# Side-chain replacements in a nanobody against a DUF2750 protein

The surface covered by this nanobody is largely helical and rich in acidic side chains, with nonpolar patches between them. It is formed by a helix near the target's N-terminus, the loop leading into that helix, and a second helix at the C-terminus. The target is a DUF2750 domain-containing protein from Marinagarivorans algicola, and the sequence may represent a single domain.

Target sequence: MTYTLNDVKELSGEDRYDYFLTVAAEQRELWILINDKQEFLKLYSDELELETLLVWPSADLATQYAQSASEALSAKSIALPQFFMKWVEGLEADHLQVNVFPNDTDDAWIMTAKELKSELQDVINSAF

Starting nanobody: EVQLVESGGGTVQPGGSLRLSCEVSGTGIRVFYVGWDRQAPGKQRELVATIFSSDVTVYADSVKGRFAISRDKDKNTVYLEMNNLKPEDTAVYYCDVLWKPLSGDRRRRSWGQGTQVTVSS

In silico complex, binder last:
């Protein structure tokens, strides 16, 4: 990925979501952060009263977010076929939603894993 | 449906300039971004520059400072000004649009037919 991280971080929640859709669909992968115990990074949403899995479009953007964390985190990729077949079901079973390309602002983009799967599939198919 | 009309490609010497245009039209649509991808022979397609509906712009590192993307809302046209062109910029450039019908909820991505940019001495 060759985009500058500063320009992308200044996007609104919706623009970050649109950027995520494009990059993840093109690269056929998305990124999460995990700790040394192999637990993925989650963030509680007060508004939705549930936990969310944090996802990023690239390792660099995930790693940059990790620099502000108080614990050591590593970027891990999830191939989209694996996300669609296994992660969506797991997240639904655990009552987790997905927080897409988060930053420190109030404009978080949170959606269900099933919705994210559908949106990614539509972008992949429309880019035919 | 969205329609894309691309123009502005060509052949230039290293250090030259070109301006690409992409006119984006369609009835009952919302456009989320317009930009350009490029694909050189034997290479993967890559994002080059994007302008979002918020007017925020994003560039690939390899073109930042040399390329500028802008929008003319009156003409529904997005421009890519390419300056100080290098042989490695040689590629087919595709207008890239993320959009949806106003009557629907699902985002769609469309690309133009592509325009060749060749930088050769």
């Amino acid at each position: 990925m060759t985009y500058t991280l500063n320009d992308v971080k200044e996007l609104s929640g919706e623009d970050r979501y649109d950027y995520f859709l494009t990059v993840a669909a093109e690269q056929r992968e998305l990124w999460i952060l995990i700790n040394d115990k192999q637990e993925f990074l989650k963030l509680y949403s007060d508004e939705l009263e549930l936990e969310t899995l944090l996802v990023w479009p690239s390792a660099d953007l995930a790693t940059q977010y990790a620099q502000s964390a108080s614990e050591a985190l590593s970027a891990k990729s999830i191939a989209l076929p694996q996300f669609f077949m296994k992660w969506v079901e797991g997240l639904e079973a655990d009552h987790l939603q997905v927080n897409v390309f988060p930053n420190d602002t109030d404009d978080a983009w949170i959606m269900t894993a099933k919705e994210l799967k559908s949106e990614l599939q539509d972008v992949i198919n429309s880019a035919f | 449906e969205v329609q894309l009309v691309e123009s502005g490609g060509g052949t230039v010497q290293p250090g030259g300039s070109l301006r690409l245009s992409c006119e984006v039209s369609g009835t009952g649509i919302r456009v989320f971004y317009v930009g350009w991808d490029r694909q050189a022979p034997g290479k993967q397609r890559e994002l080059v520059a994007t302008i979002f509906s918020s007017d925020v712009t994003v560039y690939a590192d390899s073109v930042k400072g040399r390329f500028a993307i802008s929008r003319d809302k009156d003409k529904n046209t997005v421009y890519l000004e390419m300056n100080n062109l290098k042989p490695e910029d040689t590629a087919v450039y595709y207008c890239d649009v993320l959009w949806k019908p106003l009557s629907g909820d699902r985002r769609r991505r469309s690309w133009g037919q592509g325009t060749q940019v060749t930088v050769s001495s």

Residues are numbered sequentially along each chain, without an antibody numbering scheme. All structures and binding outcomes here are predicted by computation, and none has been measured. Each mutant carries a replacement in the nanobody and is compared with the baseline, the best design up to that point.

## R106->L

The CDR3 replacement R106->L comes out far ahead in the prediction. The arginine lies against target D122 and forms a salt bridge with it, whereas leucine packs along target S118, E119 and D122. The pose shifts, bringing nanobody L47 and V58 against target L5 and adding a backbone hydrogen bond between nanobody Y59 and target N6, although some other packing is lost. Broader nonpolar contact and the new seating plausibly outweigh the salt bridge. This mutant becomes the baseline.

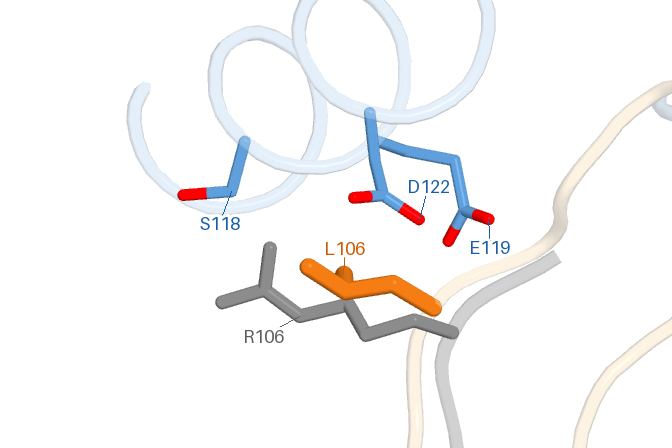
R106->L beside target S118, E119 and D122, with the old side chain in gray, the new one in orange and target residues in blue. These views use one predicted model apiece and draw its polar contacts as dashes; some don't hold up in repeat predictions, and the text doesn't count them.

## F32->Y

With F32->Y in CDR1, predicted affinity is much lower. Either ring packs against target D18, but nanobody L47 loses contact with target L5, and the backbone bond from nanobody Y59 to target N6 disappears. The added hydroxyl finds no hydrogen-bond partner on the target and may be costly to accommodate. F32 is retained.

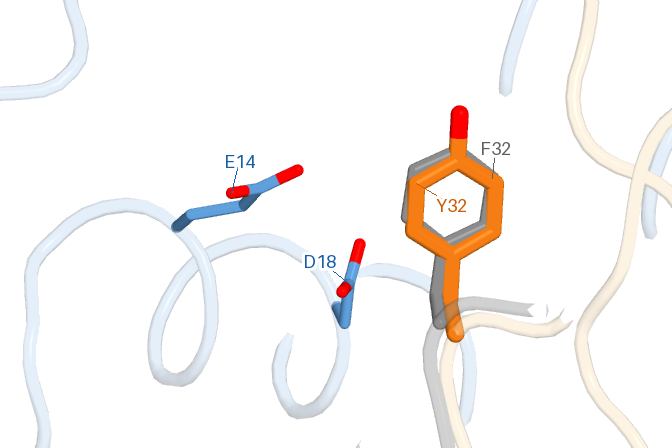
F32->Y with target E14 and D18.

## R108->K

The predicted effect of R108->K, in CDR3, is positive. In the baseline, this arginine forms a salt bridge with target D122 and rests on target S126, and lysine does the same. The neighboring nanobody R109 gains packing on target V123 and a backbone hydrogen bond to target A127, so the smaller charged group may let the loop settle more closely. K108 joins L106 in the baseline.

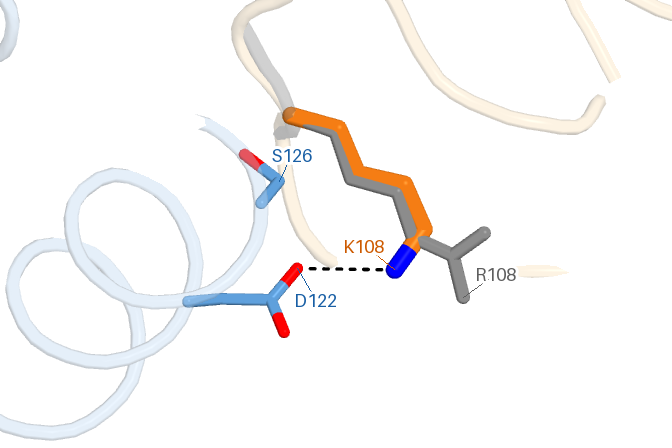
R108->K with target D122 and S126.

## F32->Y revisited

Made alongside K108, F32->Y again scores far below the baseline. Contact with target D18 persists, while nanobody L47 leaves target T4 and nanobody R109 loses a hydrogen bond to target Y3. The local contacts do not explain the penalty, but its recurrence suggests a preference for the nonpolar ring.

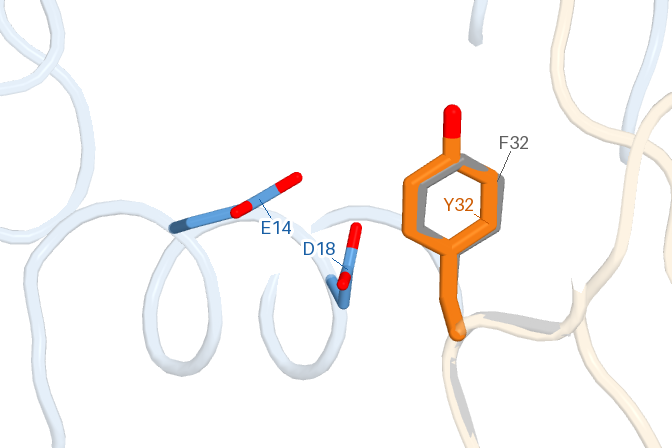
F32->Y in the K108 background, with target E14 and D18.

## Y33->N

The CDR1 mutant Y33->N is expected to be a much weaker binder. Tyrosine both packs on target T22 and hydrogen-bonds to it, while the short asparagine only grazes target D18, Y19 and T22. The pose shifts, drawing nanobody L47 and V58 away from target L5 and placing nanobody D37 near the like-charged target E26. Asparagine apparently lacks the reach and bulk to stand in for the ring.

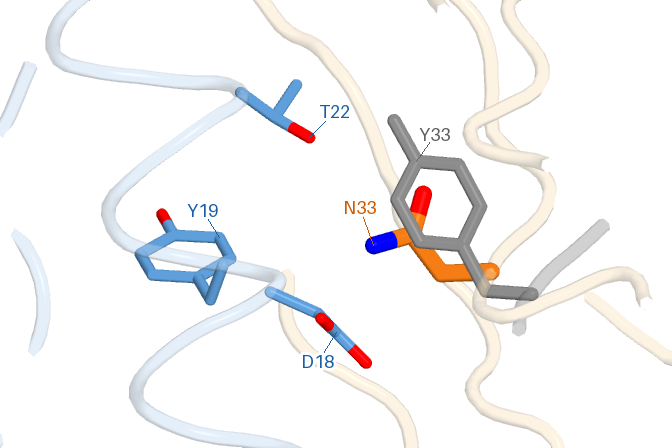
Y33->N with target D18, Y19 and T22.

## R107->V

R107->V, in CDR3, falls far behind in the prediction. The arginine forms salt bridges with target E14 and D18, packs on target Y17 and L21, and makes a backbone hydrogen bond to target E119, thereby linking the helices. The valine mutant cannot be placed reliably on the target, probably because it has neither the length nor the charge for this role.

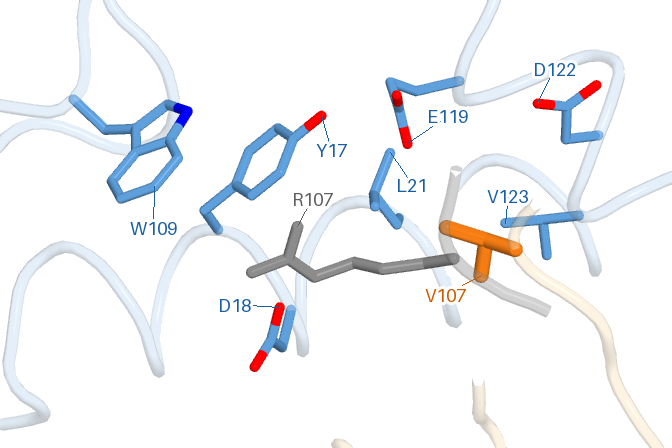
R107->V among target Y17, D18, L21, W109, E119, D122 and V123.

## Y33->F

Predicted affinity is lower for Y33->F. Phenylalanine still packs on target T22 and also touches target D18, but it cannot make tyrosine's hydrogen bond. New contacts from nanobody L98 and R109 to target T22 do not make up the difference. Since the penalty is smaller than with asparagine, both ring and hydroxyl appear to contribute.

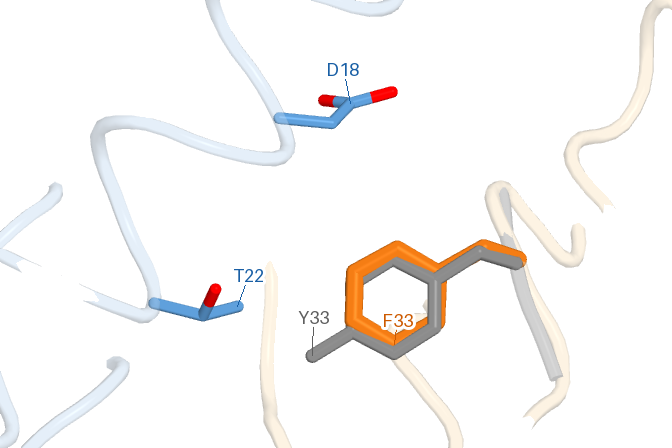
Y33->F with target D18 and T22.

## D96->F

At the base of CDR3, D96->F has a strongly negative predicted effect. The aspartate only brushes target Y3, and phenylalanine makes similarly marginal contact with target T22. Despite some new packing elsewhere, hydrogen bonds from nanobody Y59 to target N6 and from nanobody R109 to target Y3 are lost, and nanobody D37 approaches target E26. The damage seems indirect, perhaps because the bulky ring disturbs its neighbors.

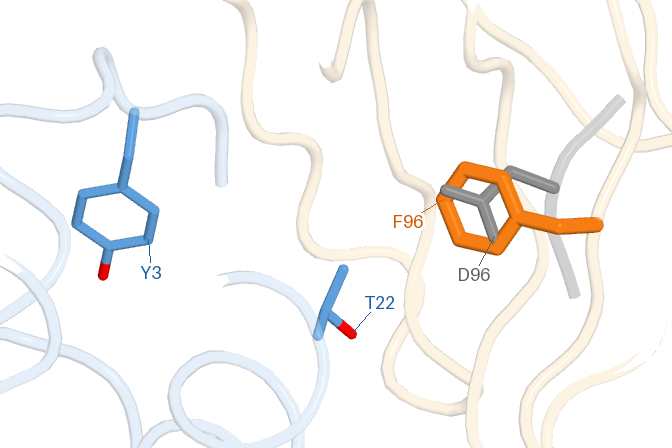
D96->F with target Y3 and T22.

## L106->F

L106->F scores below the baseline. The ring covers target S118, E119 and D122 just as leucine does, but nanobody R109 loses its backbone bond to target A127 and nanobody L47 leaves target T4. The extra bulk reaches no new partner and may nudge the loop away from the helix.

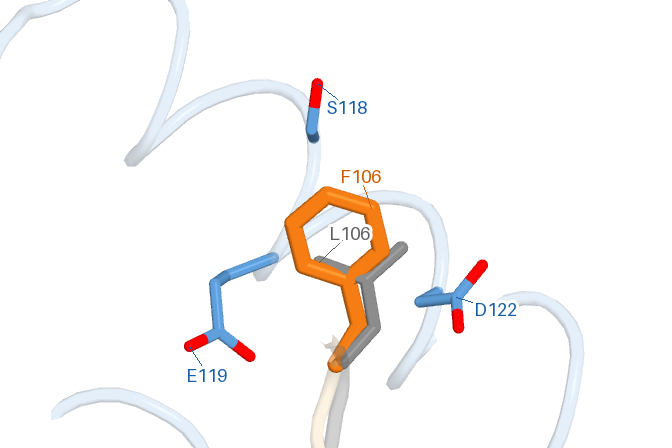
L106->F with target S118, E119 and D122.

## K108->Y

A much weaker binder is expected from K108->Y. Tyrosine packs on target D122 and S126 but gives up lysine's salt bridge to D122, and contacts elsewhere are unchanged. Given that lysine and arginine both form this bridge, positive charge is probably what the position needs.

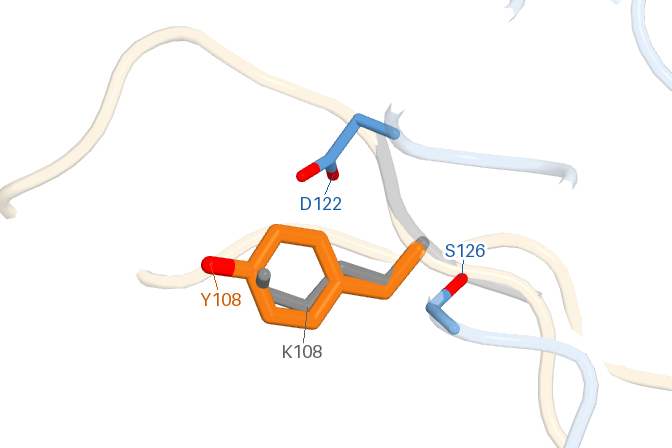
K108->Y with target D122 and S126.

## L98->I

The CDR3 replacement L98->I comes out well behind in the prediction. Leucine packs on target D18, whereas isoleucine meets target T22 in a shifted pose. The hydrogen bond from nanobody Y33 to that threonine is lost, as is the backbone bond from nanobody Y59 to target N6. Because the side chains are isomers, the likely cause is shape, with isoleucine branching closer to the backbone.

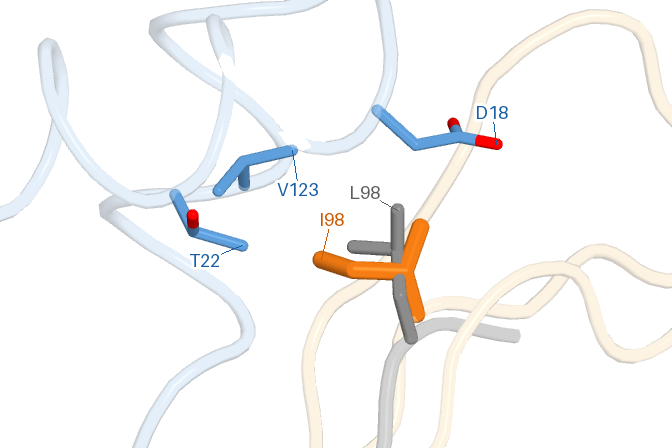
L98->I with target D18, T22 and V123.

## F52->I

In CDR2, F52->I leaves predicted affinity far lower. Phenylalanine lies against target L11 and D15, and with isoleucine the prediction reaches no dependable binding arrangement. Nonpolar character alone seems insufficient here, and the broad, flat face of the ring may be needed.

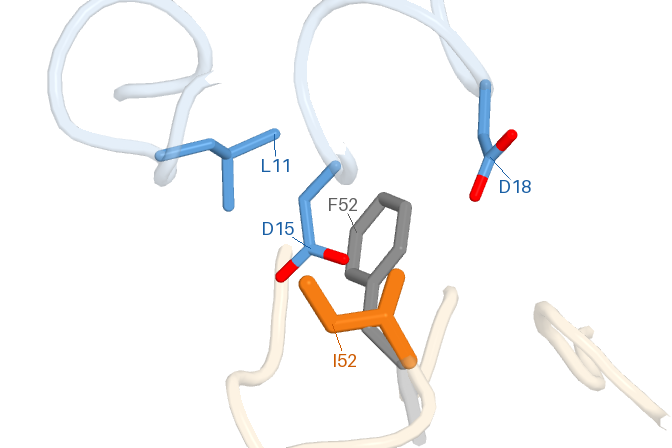
F52->I laid onto the baseline pose, with target L11, D15 and D18.

## L106->T

The predicted effect of L106->T is large and negative. Threonine still touches target E119 and D122 and adds a hydrogen bond to D122, but it no longer reaches target S118. Nanobody K108 also loses its salt bridge to D122, possibly through competition with the new hydroxyl. Taken with arginine and phenylalanine, this suggests that a medium-sized aliphatic side chain fits best.

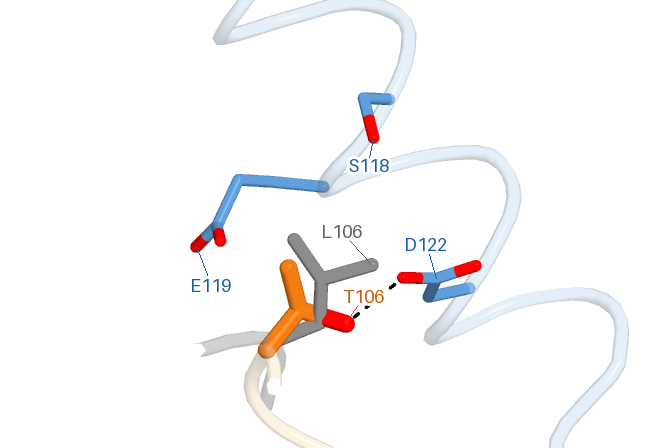
L106->T with target S118, E119 and D122.

## L98->V

L98->V scores far below the baseline. Where leucine rests on target D18, no contacts can be assigned to valine, because the mutant's placement is too uncertain. Valine is shorter and shares isoleucine's branching at the beta carbon, which supports the inference that leucine's shape matters.

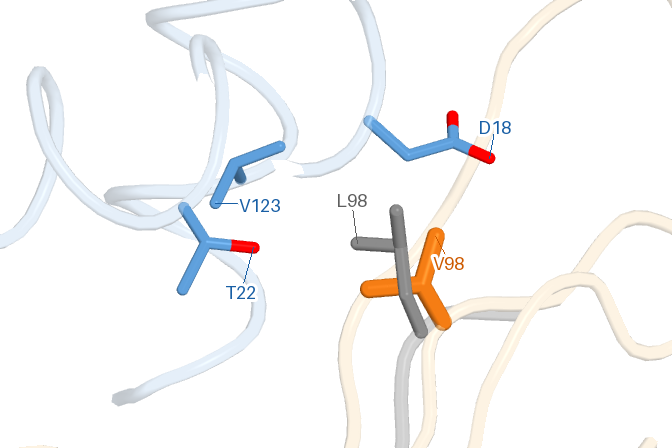
L98->V with target D18, T22 and V123.

## S54->I

The CDR2 mutant S54->I is expected to bind much more weakly. Serine hydrogen-bonds to target D15, and the isoleucine mutant yields no trustworthy model of the complex. A bulky hydrocarbon beside that carboxylate would remove the bond and could also crowd the site, though these effects cannot be separated here.

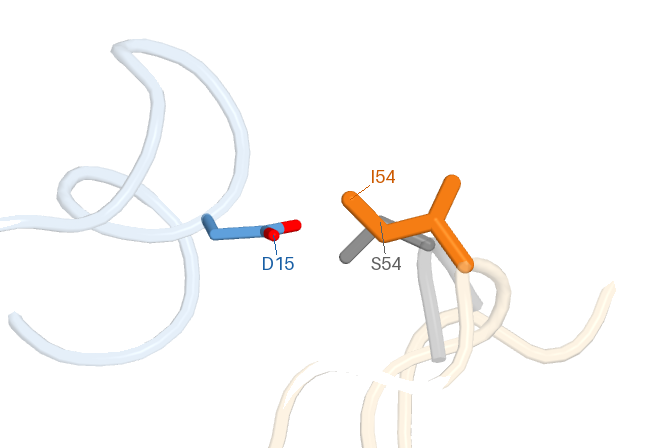
S54->I laid onto the baseline pose, with target D15.

## R107->W

With R107->W, predicted affinity is again far lower than the baseline's, and the pose is unresolved. Tryptophan might in principle pack on target Y17 and L21, but it cannot reproduce arginine's salt bridges to target E14 and D18. As neither a small nor a large uncharged side chain serves, the combination of charge and flexible length seems important.

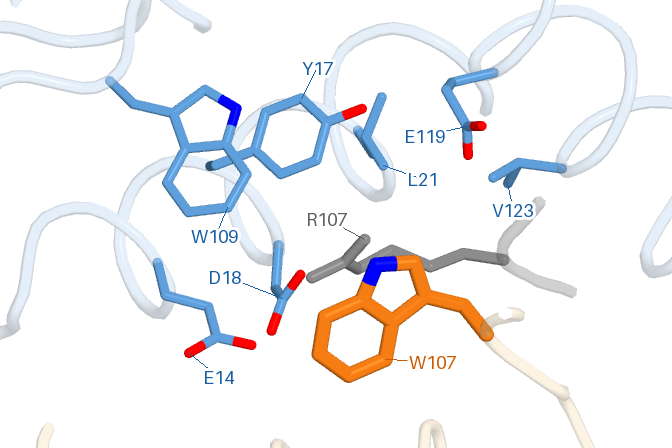
R107->W among target E14, Y17, D18, L21, W109, E119 and V123.

## What the predictions favor on this surface

The best design overall is R106->L/R108->K, which comes out far ahead of the starting nanobody in the prediction and has a confidently modelled interface.

Final nanobody: EVQLVESGGGTVQPGGSLRLSCEVSGTGIRVFYVGWDRQAPGKQRELVATIFSSDVTVYADSVKGRFAISRDKDKNTVYLEMNNLKPEDTAVYYCDVLWKPLSGDLRKRSWGQGTQVTVSS

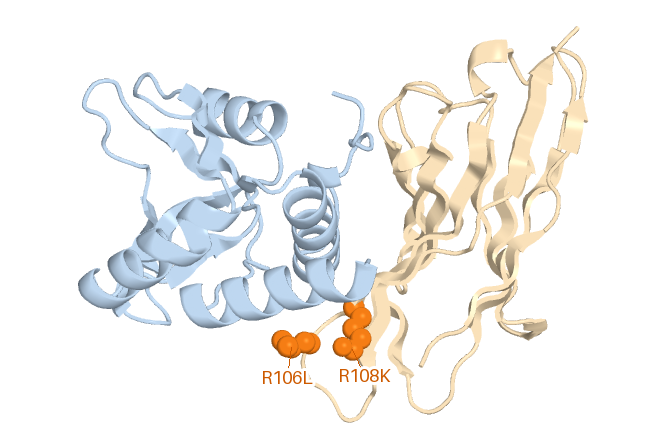
The final complex, with the target in pale blue, the nanobody in pale orange and the side chains that differ from the start as orange spheres.

The predictions favor positive charge at particular nanobody positions: arginine at 107, reaching target E14 and D18, and lysine at 108, paired with target D122. Next to them, position 106 does best with leucine lying along the C-terminal helix, even though its partners there are polar or acidic. Against the other helix, the preferred nanobody residues are phenylalanine at 32 and 52, leucine at 98, tyrosine at 33 for target T22, and a small hydrogen-bonding serine at 54 for target D15.

Nanobody R30 and R109 add salt bridges to target E14 and E26, while L47, V56, V58, Y59, D61 and K64 hold the target's N-terminal loop. These positions were not varied, so their importance rests on modelled contacts alone.

The replacements to avoid are those that remove the charge at nanobody positions 107 or 108, introduce beta branching at 52, 54, 98 or 106, or place an aromatic ring at 96 or 106. The predictions also disfavor adding a hydroxyl at 32 or removing it at 33, so on this surface even chemically similar side chains cannot be assumed to be interchangeable.